Researcher: The target is bacterial large ribosomal subunit protein bL12: MSKEDILEAIASMSVMEVVELIEAMEEKFGVTAAAAVAAAPAAGGDAGAAAEEQTEFDLVLTSFGEKKVAVIKAVRGMTGQGLKEAKESVESAPTTLKEGLSKDEAEELKKQLEEAGATVEVK

The starting antibody Fv is: VH: QVQLVQSGAEVKKPGASVKVSCKASGYTFTSESTHWVRQAPGQGLEWMGYIYAPDGNAKYNEKFRGKATMTSDTSASTAYMELSSLRSDDTAVYYCARNGDDGYALGYWGQGTTVTVSS VL: DIVMTQSPSTLSASVGDRVTITCKASQDVRGDLAWYQQKPGKAPKLLISDASKLQSGVPSRFSGSGSGTEFTLTISSLQPDDFATYFCQQFYYLPETFGQGTKLEIK

This is the structural model for those sequences.
């Protein structure tokens, strides 16, 4: 099921159905989505249902791989750290590099770290 | 071949602003931060900060906080630095620079942009 | 901020001389130090990175040494092309900082 299919299905749901979906998702993933949800009309004039998608992501460096200098340069760029701190962060992997990113931001930074040779998770 | 080509010289009056560009070529622009370094007439070099294009995150030397704003346009492989509320002591050559290929020192430099602020 | 102090500020020398320029950091910067050469109207040129790593295309008469707080740039036999201003730079701490420069003049 594509992301577009899921979005279309949610847009056609009643407020009650969206509430039930949110509860199921919270149970399945062990998270609370209420704080990240914006109310919006979905269908038939219903008050905006909570969005059930995760909206804030953390970027976790799991390993610096074989090109440590390239990874350190990327980490320094994305965190604004000095070289001392960037070296320490990379060498302490696994470590969280950034928190509270949008999905697009997290995936772009993950791509940069992977191109530099790192192993990365978006959580 | 890595090149950084900067915009031309600017003459401005006090209170104006100026935006200097730095067009990168010969490398993946998003893989490296772009640094900015200033040199006032007859003076040494001052590191102003850098910008990392993928997230638009800029790190500033506190001395230039509020004076300089660093931005980038990834689709144009271009970094920008805007100087606001210009004063005569903002007169300087402004360089963009990038780290060397396998190091942290500044191995590639633009040709410099002279900004002159005079009444 | 880390203060980088170069000595001498001005150095007069003749072609063929051995020249040494020193750079002191106010704190331990490990080996995260570079040397640059700058000629009037030109951008700085990186000569040495990581205290001692000679850059491609830089003549072998240039060498760098030191670690921690004291560093030297040495030109073993001065050539006419070497008359310029030289800067050291630390990049271990933010903000990155340069020395005040050493102007190397022909005697």
């Amino acid at each position: 099921m594509s992301k577009e299919d899921i979005l279309e299905a949610i847009a056609s749901m009643s407020v009650m159905e969206v509430v039930e979906l949110i509860e199921a998702m919270e149970e399945k993933f062990g998270v609370t989505a209420a704080a990240a949800v914006a109310a919006a009309p979905a269908a038939g004039g219903d008050a905006g249902a909570a969005a059930e998608e995760q909206t804030e992501f953390d970027l976790v460096l799991t390993s610096f791989g074989e090109k440590k200098v390239a990874v350190i340069k990327a980490v320094r760029g994305m965190t604004g750290q000095g070289l001392k701190e960037a070296k320490e962060s990379v060498e302490s992997a696994p470590t969280t590099l950034k928190e509270g990113l949008s999905k697009d931001e997290a995936e772009e930074l993950k791509k940069q770290l992977e191109e530099a040779g790192a192993t990365v998770e978006v959580k | 071949q890595v090149q950084l080509v900067q915009s031309g010289a600017e003459v401005k009056k006090p209170g104006a602003s100026v935006k200097v560009s730095c067009k990168a070529s010969g490398y993946t622009f998003t893989s490296e931060s772009t640094h900015w370094v200033r040199q006032a007439p007859g003076q040494g070099l001052e590191w102003m900060g850098y910008i990392y294009a993928p997230d638009g995150n800029a790190k500033y030397n506190e001395k230039f906080r509020g004076k300089a704003t660093m931005t980038s346009d990834t689709s144009a492989s271009t970094a920008y630095m805007e100087l606001s509320s210009l004063r005569s002591d903002d007169t300087a050559v402004y360089y963009c620079a990038r780290n060397g290929d396998d190091g942290y020192a500044l191995g590639y430099w633009g040709q410099g942009t002279t900004v002159t602020v005079s009444s | 901020d880390i203060v980088m102090t170069q000595s001498p500020s001005t150095l007069s020398a003749s072609v063929g001389d051995r020249v040494t320029i020193t750079c002191k950091a106010s704190q331990d910067v490990r080996g995260d130090l570079a040397w640059y050469q700058q000629k009037p109207g030109k951008a700085p040129k990186l000569l040495i990175s990581d205290a001692s790593k000679l850059q491609s295309g830089v003549p072998s008469r240039f060498s760098g040494s030191g670690s921690g707080t004291e560093f030297t740039l040495t030109i073993s036999s001065l050539q006419p092309d070497d008359f310029a201003t030289y800067f050291c730079q630390q990049f271990y701490y933010l903000p990155e900082t340069f020395g005040q420069g050493t102007k190397l003049e022909i005697k």

Modeller: The structures and binding effects here are predictions, so experiments might show something different.

Researcher: The first round makes HC Tyr52 to Trp and HC Asn99 to Glu, numbering the heavy (HC) and light (LC) chains each sequentially. The tyrosine touches target Gly77 and Met78; the asparagine touches target Lys73 and hydrogen-bonds to Arg76. Is this bad news for binding?

Modeller: No, it's predicted to be good news, and this becomes the working design. HC Trp52 covers target Lys73, Ala74 and Gly77 and hydrogen-bonds to Gln112. HC Glu99 forms salt bridges with target Lys73 and Arg76, while LC Glu96 loses its bridge to Arg76. Both the broader ring and the added charge plausibly suit this basic helix.

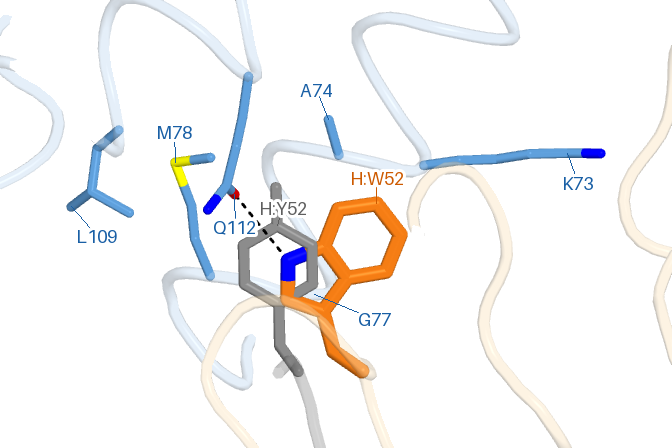
HC Tyr52 to Trp, old side chain gray and new orange, with target Lys73, Ala74, Gly77 and Gln112 among the blue residues. In every panel, a dashed line is a polar contact in that particular model; the text counts only contacts that most of the models share.

Researcher: HC Trp52 to Asp replaces that ring, and HC Pro54 to Ala changes a contact with target Gln112. Positive, negative or null for affinity?

Modeller: Strongly negative, the predictions say. No reliable bound arrangement emerges, so I can only infer that the smaller side chains give up useful surface.

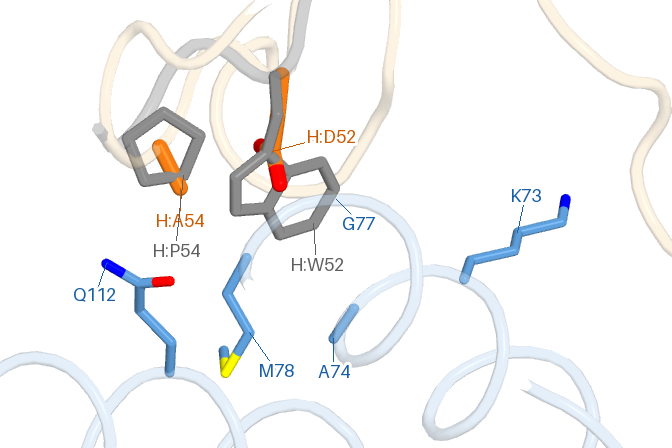
HC Trp52 to Asp and Pro54 to Ala, overlaid on the earlier pose, near target Lys73, Gly77 and Gln112.

Researcher: Take HC Glu32 to Phe and LC Tyr92 to Gly. The glutamate pairs with target Lys73; the tyrosine lies against target Lys84, and their backbones hydrogen-bond. Gain, loss or wash?

Modeller: A large predicted loss, with no dependable placement on the target. Removing a salt bridge and loosening a loop with glycine could both contribute.

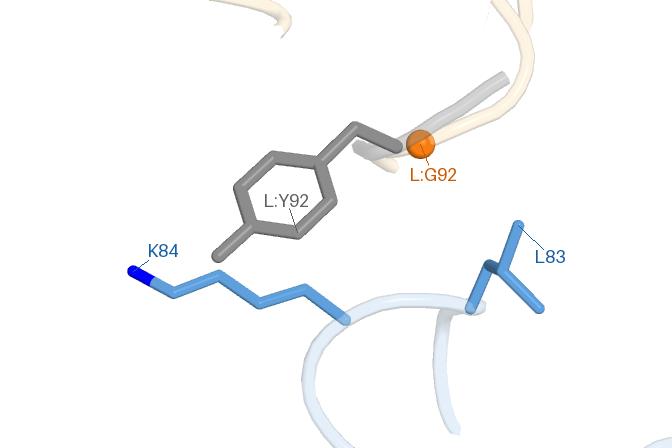
LC Tyr92 to Gly, beside target Leu83 and Lys84.

Researcher: HC Asp55 to Asn alters a hydrogen-bond partner of target Gln112, and HC Glu99 to Ile replaces the acid bridging target Lys73 and Arg76. Stronger or weaker than the working design?

Modeller: Weaker, as modelled. HC Asn55 bonds to the target's Met78 backbone instead. HC Ile99 still touches target Lys73 but cannot balance its charge, a likely cost even though LC Glu96 regains target Arg76.

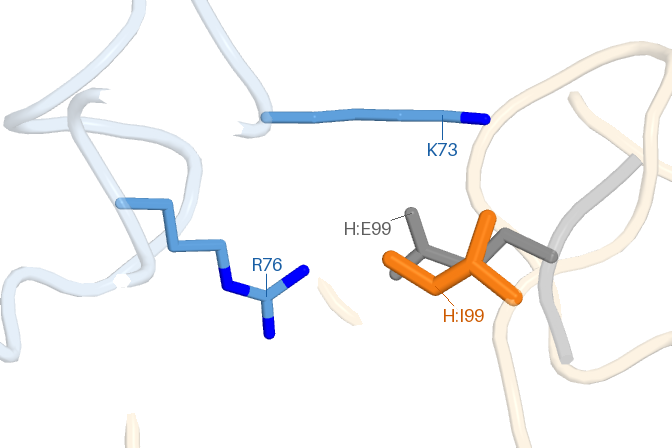
HC Glu99 to Ile, beside target Lys73 and Arg76.

Researcher: Next come HC Tyr104 to Trp and LC Tyr92 to Asp. The first tyrosine nestles among target Val69, Ile72, Lys73, Leu83 and Lys87; the second meets target Lys84. Is stronger binding predicted?

Modeller: No, it appears far weaker, and the docking is uncertain. Tryptophan may crowd that largely hydrophobic patch, or aspartate may disturb the LC loop.

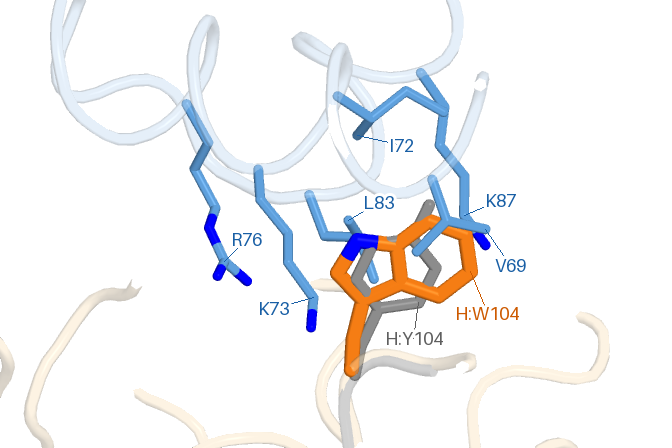
HC Tyr104 to Trp, among target Val69, Ile72, Lys73, Leu83 and Lys87.

Researcher: Is it bad news to combine HC Glu99 to Ile, at target Lys73 and Arg76, with LC Tyr92 to Gly, at target Lys84?

Modeller: Yes, very bad news for predicted binding. There is no trustworthy complex to inspect, but lost charge pairing and a floppier loop are again plausible.

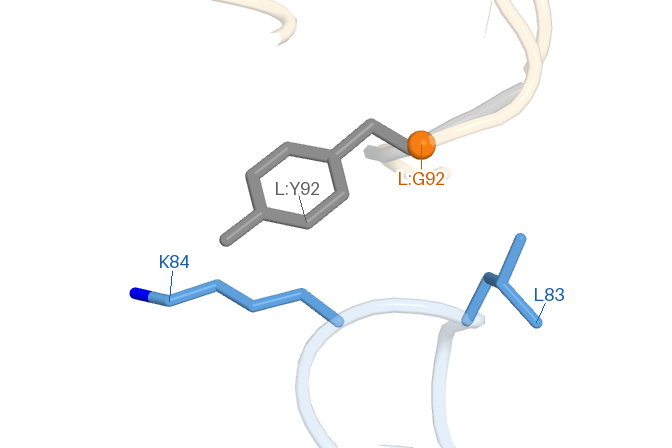
LC Tyr92 to Gly, overlaid on the earlier pose, near target Leu83 and Lys84.

Researcher: Consider HC Ser33 to Arg and HC Tyr50 to Phe. The serine grazes target Arg76; the tyrosine rests against it and hydrogen-bonds to the target's Gln81 backbone. How do you rate them?

Modeller: Negative for computed affinity. HC Arg33 bonds to the target's Lys73 backbone but brings positive charge near Arg76. HC Phe50 loses the hydroxyl's bond, and HC Trp52 and Pro54 let go of target Gln112. Repulsion and lost contacts probably outweigh the new bond.

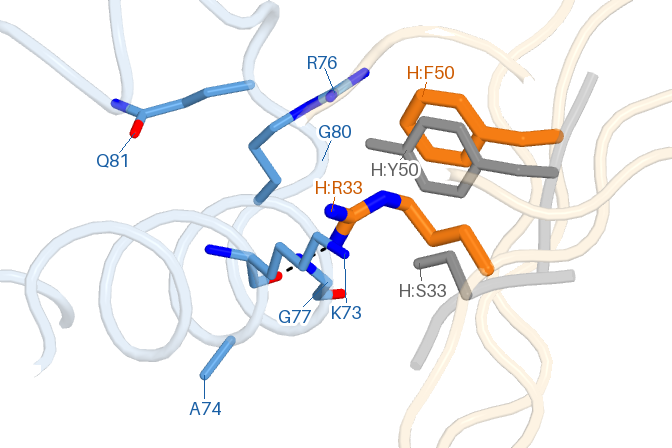
HC Ser33 to Arg and Tyr50 to Phe, near target Lys73, Arg76 and Gln81.

Researcher: HC Glu32 to Gln neutralizes a partner of target Lys73, and HC Asn57 to Phe enlarges a residue skimming target Gly77 and Met78. Gain, loss or wash?

Modeller: A predicted wash, so neither is kept. HC Phe57 lies against target Thr79 and Gly80, while HC Gln32 only brushes target Lys73. The new surface may offset the missing salt bridge, though neighbouring contacts also shift.

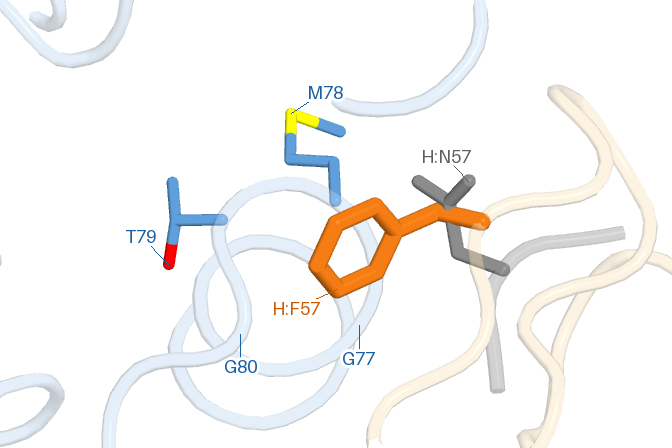
HC Asn57 to Phe, beside target Gly77, Met78, Thr79 and Gly80.

Researcher: HC Asp101 to Glu and LC Tyr93 to Leu change marginal contacts with target Lys73 and Lys84, respectively. A stronger binder or a weaker one?

Modeller: A weaker one, by prediction. HC Glu101 stays marginal and LC Leu93 makes fuller contact with target Lys84, so the contacts don't explain the drop.

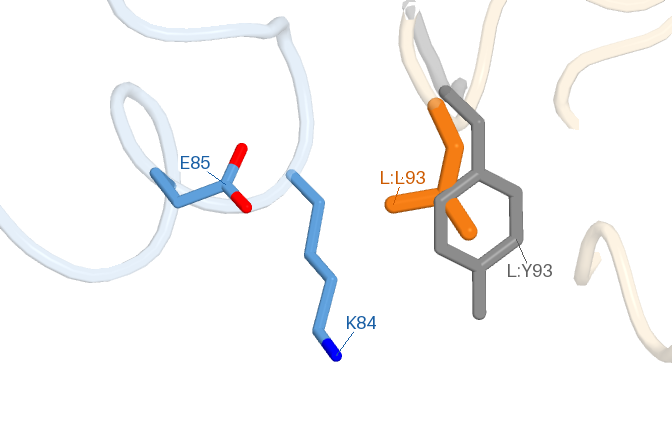
LC Tyr93 to Leu, near target Lys84 and Glu85.

Researcher: Now HC Glu99 to Trp, at target Lys73 and Arg76, comes with LC Phe91 to Tyr, at target Leu83. Is this predicted to bind more strongly?

Modeller: No, much more weakly. Both rings touch those same neighbours, but the salt bridges from HC position 99 vanish, as do hydrogen bonds to target Gln112 and Lys73. Bulk seems a poor substitute for charge, although the added hydroxyl may also cost something.

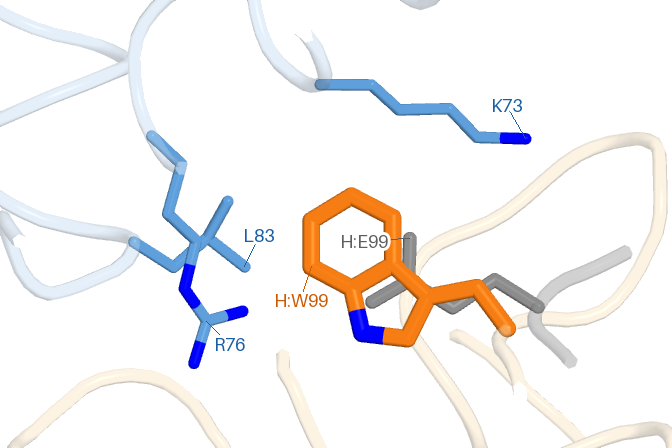
HC Glu99 to Trp, near target Lys73, Arg76 and Leu83.

Researcher: What about HC Glu99 to Ile, facing that same basic pair, with LC Tyr92 to Glu, against target Lys84? Bad news?

Modeller: Yes, expected binding falls sharply. LC Glu92 keeps the tyrosine's contacts without forming a salt bridge. HC Ile99 merely touches target Lys73, HC Glu32 loses its bridge there, and hydrogen bonds to target Gln112 go. Poorly balanced charge on that lysine is a likely contributor.

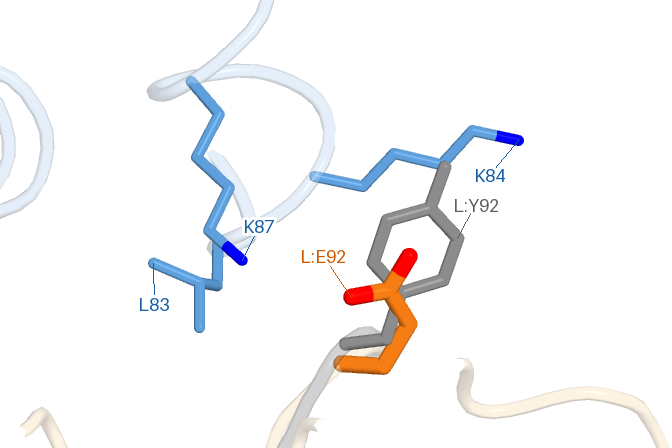
LC Tyr92 to Glu, near target Leu83, Lys84 and Lys87.

Researcher: Rate HC Thr34 to Ile with LC Tyr92 to Ser. The threonine has no consistent target contact; the tyrosine meets target Lys84.

Modeller: Positive for predicted affinity, and both join the working design. LC Ser92 keeps the backbone bond to target Lys84, so the ring appears dispensable. LC Arg30 now leans on that lysine despite their like charges, and HC Glu32 fits against target Lys73, while HC Tyr50 loses its bond to target Gln81. HC Ile34 stays off the interface and might support its loop, but the contacts give no clear cause.

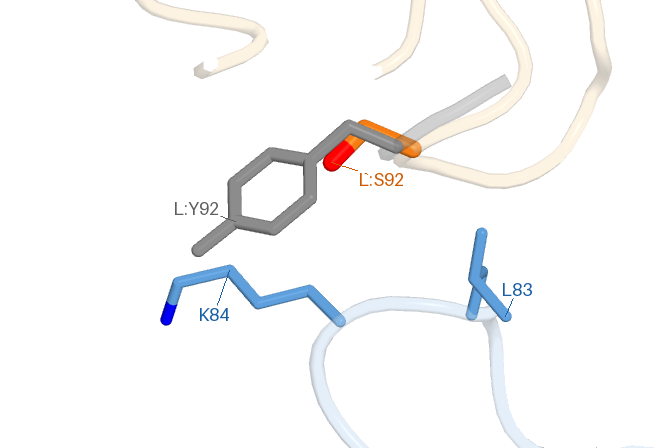
LC Tyr92 to Ser, beside target Leu83 and Lys84.

Researcher: LC Arg30 to Asp reverses that charge beside target Lys84, and HC Trp52 to Asp replaces the ring over target Lys73, Ala74 and Gly77. Gain, loss or wash?

Modeller: A computed loss. LC Asp30 does form a salt bridge with target Lys84, but HC Asp52 scarcely reaches target Gly77 and Met78, and HC Pro54 leaves target Gln112. Losing the ring probably outweighs the new pairing.

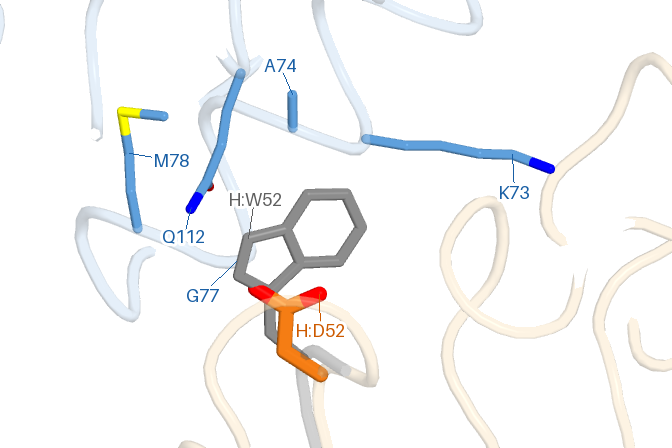
HC Trp52 to Asp, near target Lys73, Ala74, Gly77 and Gln112.

Researcher: HC Trp52 to Tyr puts the starting ring back on that helix, and LC Asp32 to Phe replaces the salt-bridge partner of target Lys87. Stronger or weaker?

Modeller: Far weaker, as modelled. HC Tyr52 touches target Ala74, Gly77 and Met78 without bonding to Gln112. LC Phe32 meets target Leu83, while target Lys87 loses both its bridge and its contact with HC Tyr104. Either replacement could be costly.

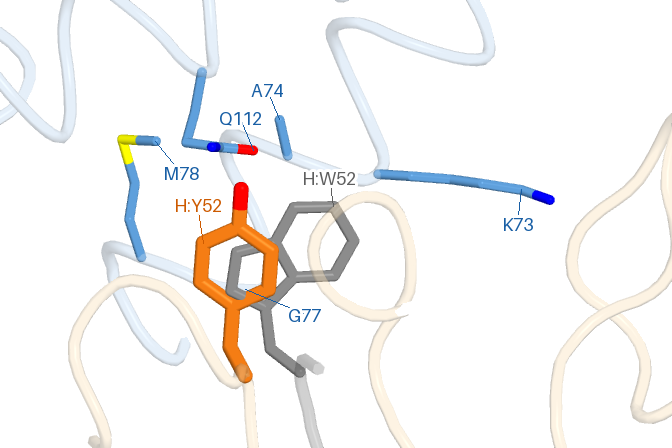
HC Trp52 to Tyr, near target Ala74, Gly77, Met78 and Gln112.

Researcher: Take HC Trp52 to Gly, on the same helix, with LC Leu94 to Glu, where leucine rests on target Gly82. Is tighter binding predicted?

Modeller: No, it appears much weaker. HC Gly52 makes no lasting contact, and LC Glu94 only skims target Gly82 and Leu83. Both sites probably miss their nonpolar surface.

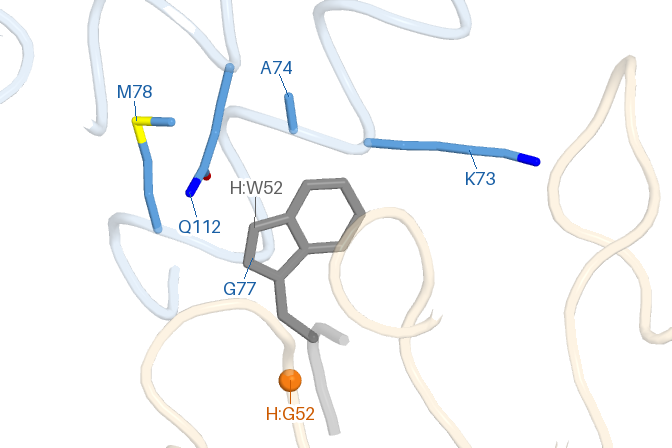
HC Trp52 to Gly, near target Lys73, Ala74, Gly77 and Gln112.

Researcher: Consider HC Ser33 to Leu and HC Gly103 to Asn. The serine now has no regular target contact, and the glycine's backbone hydrogen-bonds to target Lys73. Is this bad news?

Modeller: No, good news for predicted binding, and both are kept. HC Leu33 lightly touches target Lys73, Arg76 and Gly77, and HC Asn103 preserves the backbone bond. Contacts return between HC Tyr50 and target Gln81, LC Asp32 and target Leu83, and LC Glu96 and target Arg76. Leucine may fill space without arginine's repulsion, though the two replacements cannot be separated.

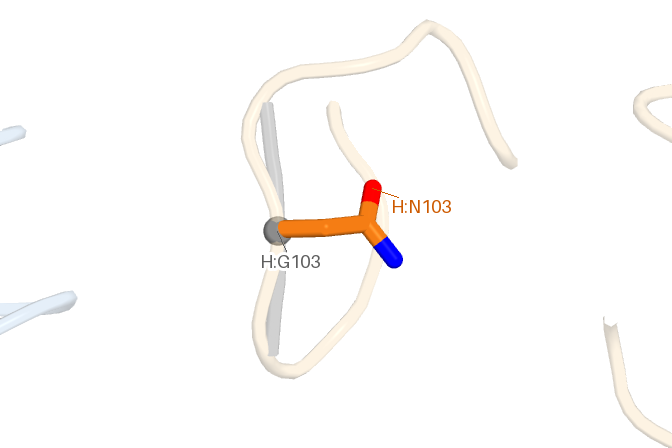
HC Gly103 to Asn, with no target residue near enough to be drawn.

Researcher: Which design comes out best overall?

Modeller: That one, which is predicted to bind far better than the start. It carries HC Leu33, Ile34, Trp52, Glu99 and Asn103, plus LC Ser92: VH: QVQLVQSGAEVKKPGASVKVSCKASGYTFTSELIHWVRQAPGQGLEWMGYIWAPDGNAKYNEKFRGKATMTSDTSASTAYMELSSLRSDDTAVYYCAREGDDNYALGYWGQGTTVTVSS VL: DIVMTQSPSTLSASVGDRVTITCKASQDVRGDLAWYQQKPGKAPKLLISDASKLQSGVPSRFSGSGSGTEFTLTISSLQPDDFATYFCQQFSYLPETFGQGTKLEIK

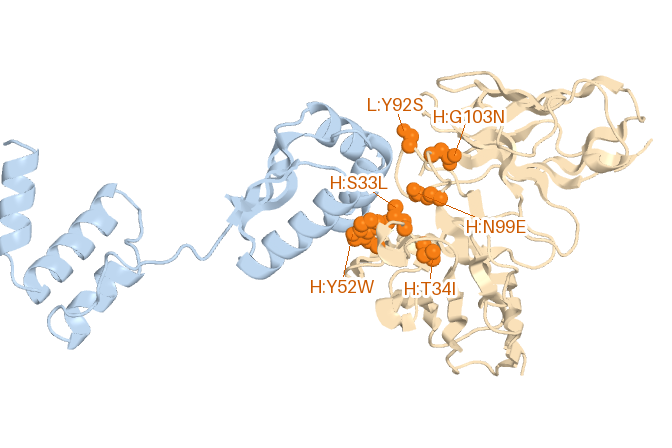
The whole final complex, target pale blue and binder pale orange, with side chains that differ from the start as orange spheres.

Researcher: What does this target want from a binder?

Modeller: The predictions favor acids facing its basic residues: HC Glu32 and Glu99 at target Lys73, HC Glu99 and LC Glu96 at target Arg76, and LC Asp32 at target Lys87. They also favor a broad ring at HC position 52, with tryptophan covering the helix and bonding to target Gln112. HC Tyr104 and LC Phe91 and Leu94 supply nonpolar surface around target Ile72, Gly82 and Leu83, and the HC Tyr50 hydroxyl reaches the target's Gln81 backbone. At LC position 92, serine suffices for backbone bonding to target Leu83 and Lys84.

Since the replacements come in pairs, individual blame is tentative. Still, the predictions argue against shrinking HC Trp52, making HC Glu99 or LC Asp32 hydrophobic, putting glycine or an acid at LC position 92, and adding positive charge beside target Arg76.